Interviewer: The site on this ESAT-6-like protein is mostly helical, with aromatic rings and methionines among charged and polar side chains. How does a 78-residue minibinder suit such mixed chemistry?

The target is: MSVKINVDPARLEASASHIEQMYMNYEREYRRLFQDVQTMGNNWQGKDNQAFVQQINGFAKDFASMRNLMKEYAEFLKASARAYRNTQNERAQQARHLIN

The starting binder is: MTTDERIDALLDELDEIHASIPEDDDSPATRILRIGYLIAKNYARWARAATNPQLKRFYLRAGRIIVRAIRRWAEALR

This is the structural model for those sequences.
């Protein structure tokens, strides 16, 4: 069974650009979350608040890992588009040489 | 809306996202959905269990940020 359909490299590139905008917005949101946590720690003078802020800062790794996975996928889409364009160009060039 | 009602809403969104994930799709894009789903589900559970109000609010905000990101991701895969 053939599941292969010609893929439009421009759609892969557009999808990668959309994903890049999406994870940049996501990164801005979680950075704001941690800025708000820092502001709370600076303005609240209880020792329990500072320990709480330090514990919460340990969760930043989850957000960064998720962002990095989205980035890796966008890079995969861009690399796939480049490979597909190269294969199309190679086949077209080979076809022209055989016609000659 | 109470904090517990907000947690319930977050869990409902997560159930919708999970139902939309193809069971037999192990593509990288779908694995990202599964990872984000699990992370956000943990934040929702921790928000429910937390007794400190500021920690509860942090977990809820954390979960909502991840859910918004993976919901947009899931929509982009369609």
């Amino acid at each position: 069974m053939s599941v292969k359909i010609n893929v439009d490299p421009a759609r892969l590139e557009a999808s990668a650009s959309h994903i890049e905008q999406m994870y940049m917005n996501y990164e801005r949101e979680y950075r704001r979350l941690f800025q708000d946590v820092q502001t709370m720690g600076n303005n609240w003078q209880g020792k329990d608040n500072q320990a709480f802020v330090q514990q919460i800062n340990g969760f930043a790794k989850d957000f960064a890992s998720m962002r990095n996975l989205m980035k890796e996928y966008a890079e995969f889409l861009k690399a796939s588009a480049r490979a597909y364009r190269n294969t199309q160009n190679e086949r077209a060039q080979q076809a022209r040489h055989l016609i000659n | 809306m109470t904090t517990d009602e907000r947690i319930d809403a977050l869990l409902d969104e997560l159930d919708e996202i999970h139902a939309s994930i193809p069971e037999d799709d192990d593509s990288p894009a779908t694995r990202i959905l599964r990872i984000g789903y699990l992370i956000a589900k943990n934040y929702a559970r921790w928000a429910r269990a937390a007794t400190n109000p500021q920690l509860k609010r942090f977990y809820l905000r954390a979960g909502r940020i991840i859910v918004r990101a993976i919901r947009r991701w899931a929509e982009a895969l369609r």

Designer: We can compare variants, each against the template, meaning the best design so far. Structures and outcomes alike come from computed predictions, and none is measured.

Interviewer: The first step is Arg72Gly, in the binder's third helix. What happens?

Designer: The model makes it more likely to bind, so it becomes the template. Arginine lies against target Met22, which glycine hardly reaches. Perhaps a long, charged chain is a poor neighbour for methionine, though the lost contact alone doesn't explain the gain.

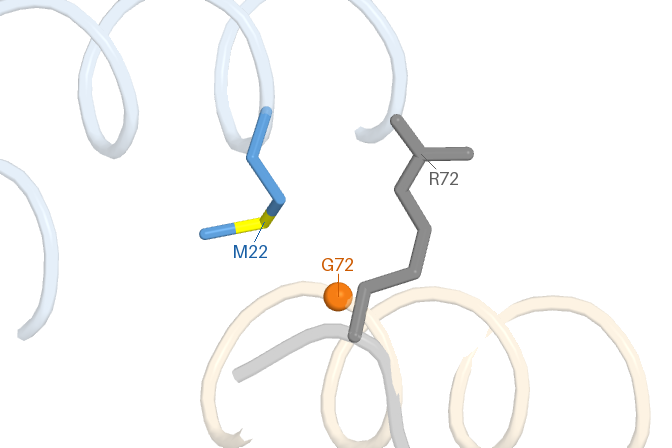
Arg72Gly beside target Met22, with the old side chain gray, the new one orange and target residues blue. These views use one predicted model apiece and draw its polar contacts as dashes; only those that persist from model to model count as bonds in the text.

Interviewer: And Arg61Leu, on the same helix?

Designer: Predicted binding is about the same, and arginine stays. Leucine keeps the contact with target Leu33, but gives up both a salt bridge to Asp36 and a like-charge approach to Arg32. Those effects may cancel.

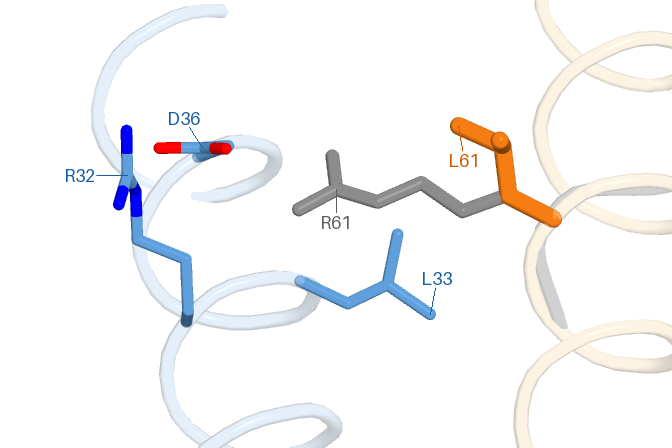
Arg61Leu with target Arg32, Leu33 and Asp36.

Interviewer: What about Gly36Leu, in the second helix?

Designer: That is far more likely to bind, by the model, and is carried forward. Glycine only grazes target Met66, whereas leucine rests against it, as binder Ile35 and Ile39 now do. Some other contacts shift, but the likely benefit is a hydrophobic cluster shielding that methionine from water. Leucine may also steady the helix.

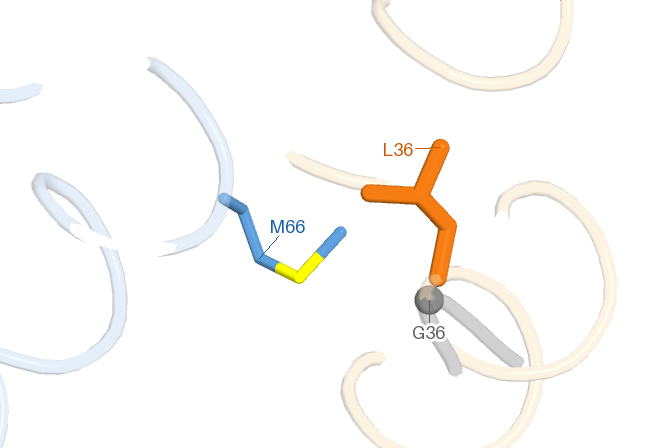
Gly36Leu with target Met66.

Interviewer: What does Ala76Ser do in the third helix?

Designer: The prediction hardly moves, so alanine remains. Both residues sit against target His18 and Ile19 and make a backbone hydrogen bond to Ser15. The hydroxyl seems to add nothing useful.

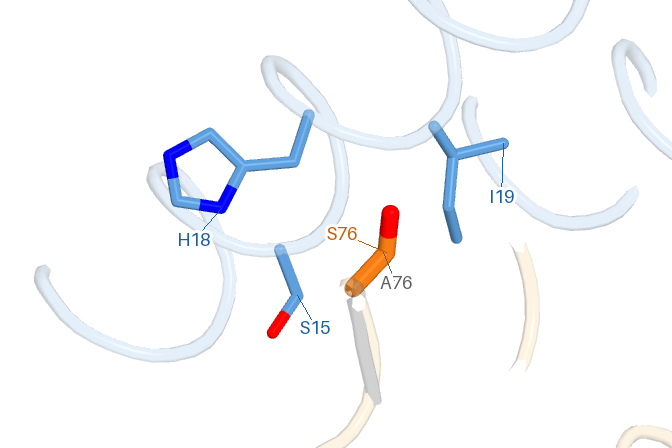
Ala76Ser with target Ser15, His18 and Ile19.

Interviewer: How does Ile65Leu fare, midway along that helix?

Designer: It comes out less likely to bind in the model, and is dropped. Leucine keeps isoleucine's contacts with target Tyr26, Glu29, Leu33 and Phe63, and adds Tyr30. Farther along, however, binder Leu77 loses target Ile19, and binder Glu75 loses target His18. Moving the side chain's branch point may alter how the helix sits.

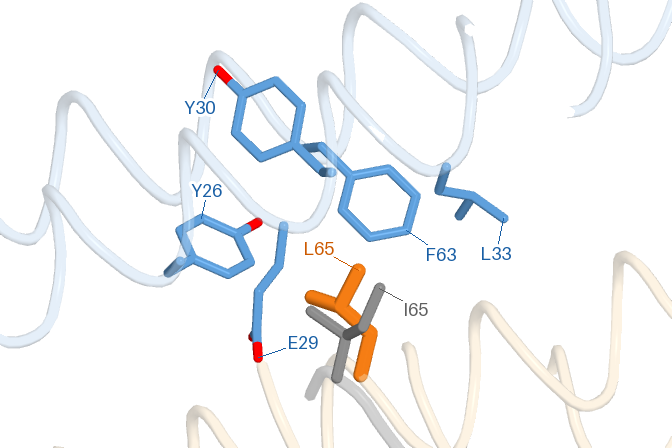
Ile65Leu with target Tyr26, Glu29, Tyr30, Leu33 and Phe63.

Interviewer: And Arg6Lys, in the first helix?

Designer: Binding is predicted to be about as likely, and the template stands. The charge is conserved, and neither side chain has a lasting contact with the target.

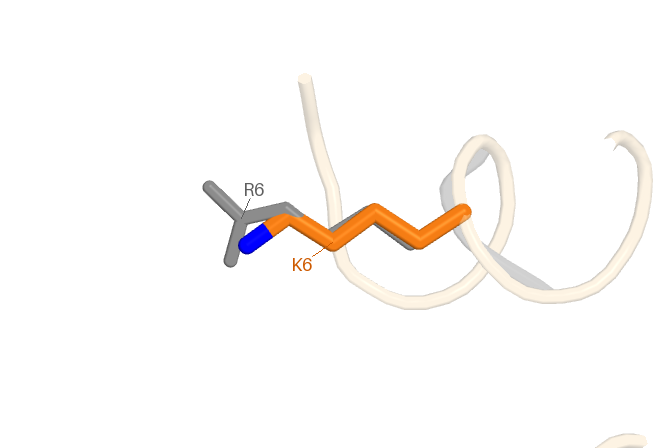
Arg6Lys, with no target residue near enough to draw.

Interviewer: What comes of Gln54Trp, near the start of the third helix?

Designer: The model sees no real difference, so glutamine stays. Tryptophan keeps target Met40 and Trp44 and also reaches Val37 and Phe52. Touching more hydrophobic residues doesn't automatically improve a design.

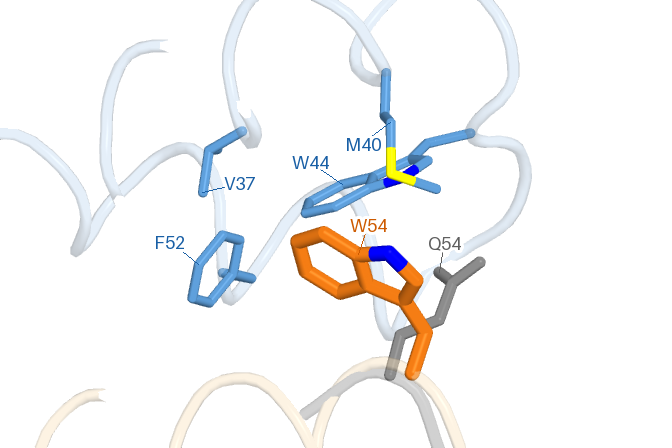
Gln54Trp with target Val37, Met40, Trp44 and Phe52.

Interviewer: And Leu77Arg, at that helix's other end?

Designer: Binding becomes far less likely, by the model, and leucine is retained. It nestles against target Ile19 and Tyr73, while arginine loses both and merely brushes Ser15. A charged group appears unable to replace nonpolar cover on this patch.

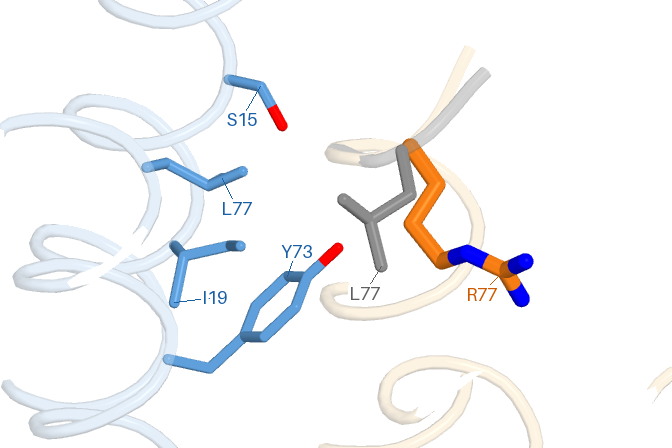
Binder Leu77Arg with the target's Ser15, Ile19, Tyr73 and Leu77.

Interviewer: The next step is Phe58Asn, also in the third helix.

Designer: The model rates it more likely to bind, and it joins the template. Phenylalanine contacts target Leu33, Phe34, Val37, Ile56 and Phe59. Asparagine keeps Val37 and Phe59, and hydrogen-bonds to target Gln55. Meanwhile, binder Ile39 and Tyr43 reach target Asp62, the tyrosine with a hydrogen bond. The smaller residue may let the helices settle into polar pairings that outweigh the lost hydrophobic contact.

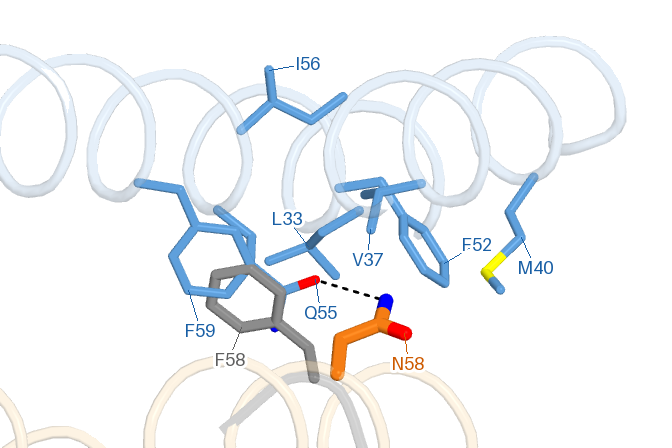
Phe58Asn with target Leu33, Val37, Met40, Phe52, Gln55, Ile56 and Phe59.

Interviewer: What about Arg78Asn, at the binder's tail?

Designer: It leaves predicted binding about level, and isn't kept. Arginine's backbone hydrogen bond to target Arg11 gives way to a glancing contact, suggesting that the bond contributes little.

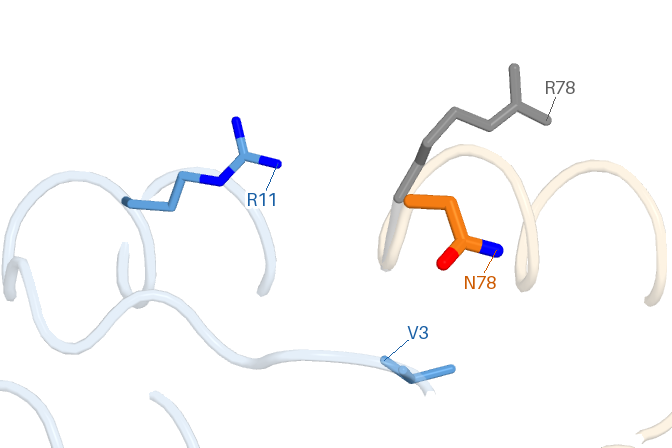
Arg78Asn with target Val3 and Arg11.

Interviewer: And Asn52Asp, in the loop before the third helix?

Designer: The model finds it neither more nor less likely to bind, so asparagine remains. Asparagine skims target Trp44, Asp48 and Phe52, while aspartate puts a negative charge near Asp48. Water around the loop may soften the repulsion.

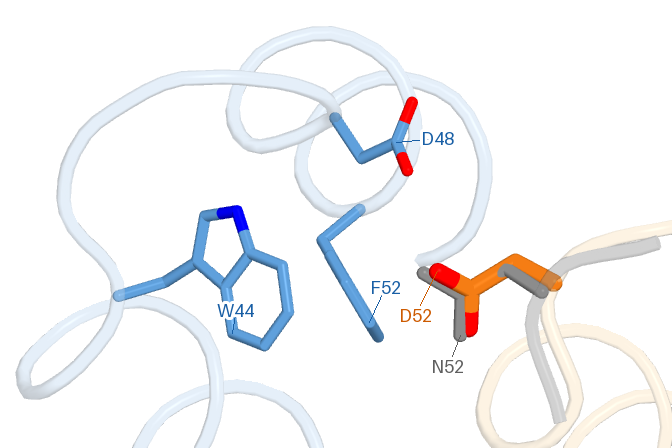
Binder Asn52Asp with target Trp44, Asp48 and Phe52.

Interviewer: Back in the third helix, what does Ile66Trp do?

Designer: The modelled likelihood of binding falls sharply, and isoleucine stays. It fits against target Phe63, whereas tryptophan meets target Tyr30, Asp62 and Met66, hydrogen-bonding to Tyr30. Binder Tyr43 and Ala62 also lose Phe63, and binder Ile65 loses target Tyr26. The bulky ring probably disrupts the central packing more than new hydrogen bonds can repay.

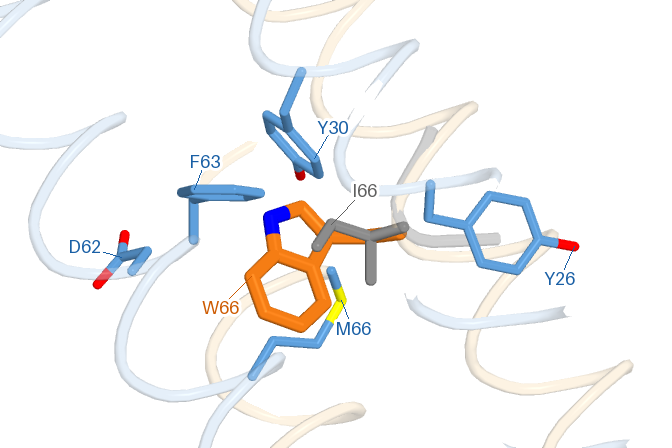
Ile66Trp with target Tyr26, Tyr30, Asp62, Phe63 and Met66.

Interviewer: What if the tail's charge is reversed, with Arg78Glu?

Designer: That is about as likely to bind, by the model, and the template is unchanged. The backbone hydrogen bond goes again, and glutamate scarcely meets target Arg11 despite their opposite charges.

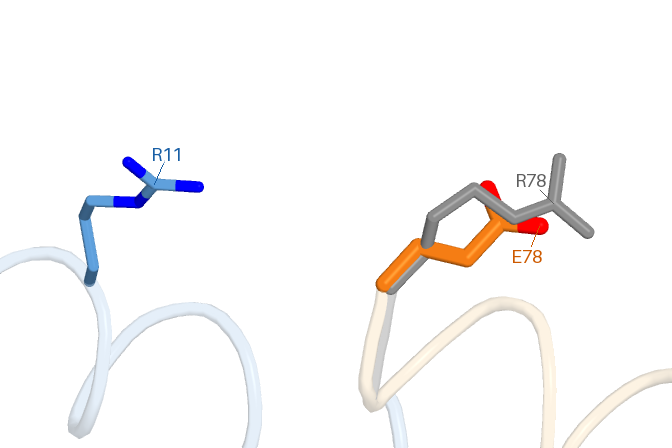
Arg78Glu with target Arg11.

Interviewer: And Leu55Ile, early in the third helix?

Designer: The prediction is much the same, so leucine stays. Both isomers contact target Ala51, Phe52 and Gln55, with a backbone hydrogen bond to Gln55. Branching seems to matter less here than at binder position 65.

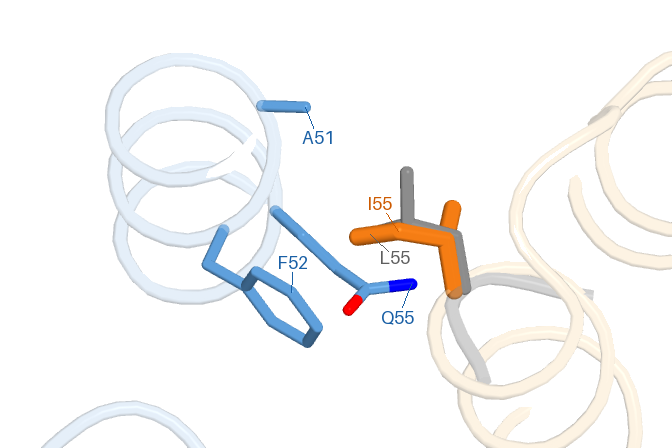
Leu55Ile with target Ala51, Phe52 and Gln55.

Interviewer: How about Trp73Val, farther along?

Designer: By the model, it is far less likely to bind, and the change is rejected. Tryptophan spans target Ile19, Met22, Met70 and Tyr73. With valine, the binder can't be placed reliably, so there are no new contacts to interpret. Valine is presumably too small to bridge that hydrophobic surface.

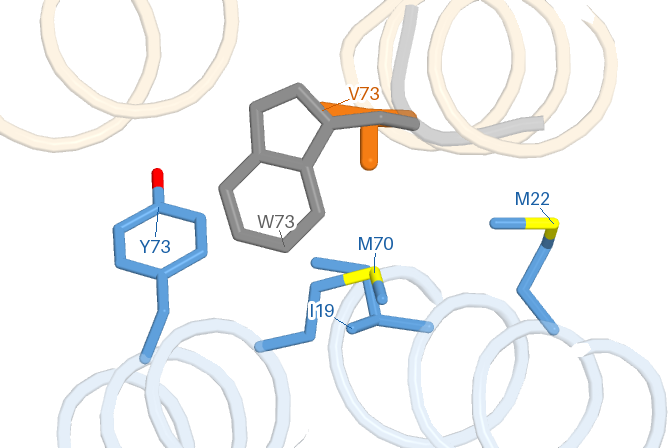
Binder Trp73Val with target Ile19, Met22, Met70 and Tyr73.

Interviewer: What follows from Arg68His, on the same helix?

Designer: Predicted binding holds steady, and arginine remains. Its salt bridge to target Glu29 becomes a hydrogen bond from histidine, which apparently serves about as well.

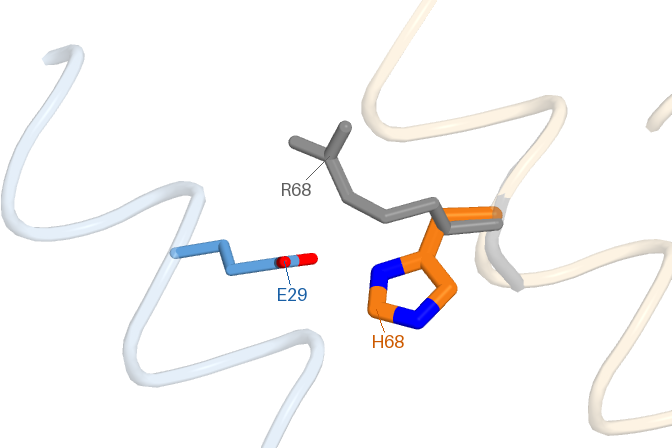
Arg68His with target Glu29.

Interviewer: And Glu75His, toward the end of that helix?

Designer: The model has no clear preference, so glutamate stays. It leans on target His18, while histidine finds no stable partner. That contact looks dispensable.

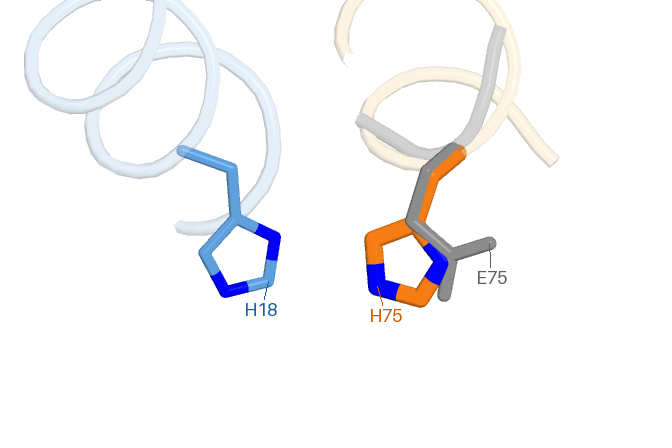
Glu75His with target His18.

Interviewer: What does a ring do at binder position 55, with Leu55Phe?

Designer: The computed chance of binding is essentially unchanged, and leucine is kept. Phenylalanine still meets target Ala51 and Phe52. It stops packing against target Gln55 but preserves the backbone hydrogen bond to it.

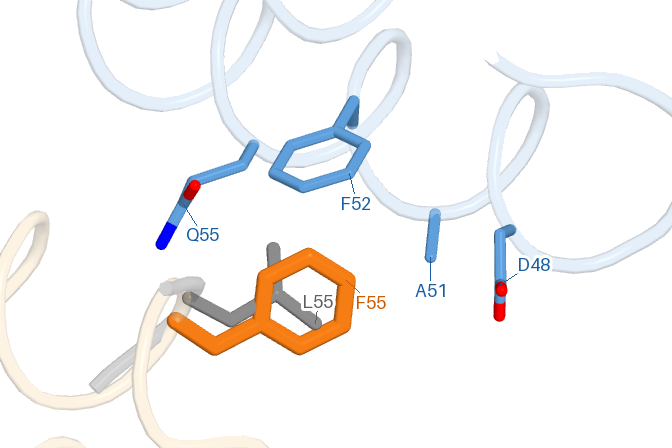
Leu55Phe with target Asp48, Ala51, Phe52 and Gln55.

Interviewer: Which design is best overall?

Designer: The template carrying Gly36Leu, Phe58Asn and Arg72Gly. The model rates it far more likely to bind than the start, and predicts its interface with confidence.

Its sequence is: MTTDERIDALLDELDEIHASIPEDDDSPATRILRILYLIAKNYARWARAATNPQLKRNYLRAGRIIVRAIRGWAEALR

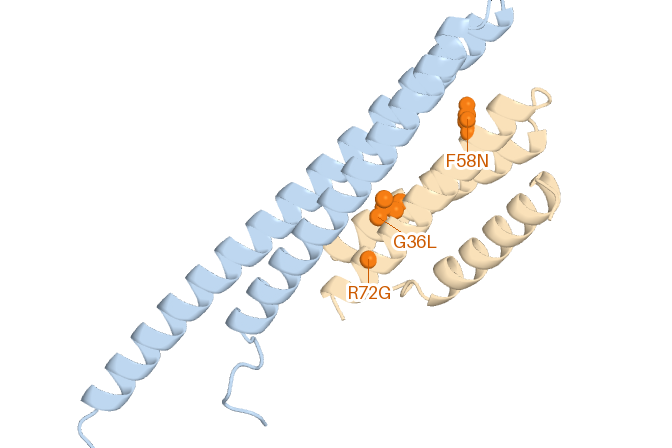
The final complex, with the target pale blue, the binder pale orange and side chains that differ from the start as orange spheres.

Interviewer: So what does this target want from a binder?

Designer: The predictions favor well-fitted hydrophobic side chains on the second and third helices. Binder Leu36 covers target Met66, while the broad ring of binder Trp73 and the nonpolar Leu77 share target Ile19 and Tyr73. Around target Phe63, isoleucine is preferred to the alternatives tried at binder positions 65 and 66.

They also favor less bulk in two places: glycine over arginine at binder position 72, and asparagine over phenylalanine at 58, where it can hydrogen-bond to target Gln55. Binder positions 6, 52, 54, 55, 61, 68, 75, 76 and 78 tolerate the changes tried without benefiting. What the predictions most discourage is shrinking binder position 73, putting a charge at 77 or crowding 66.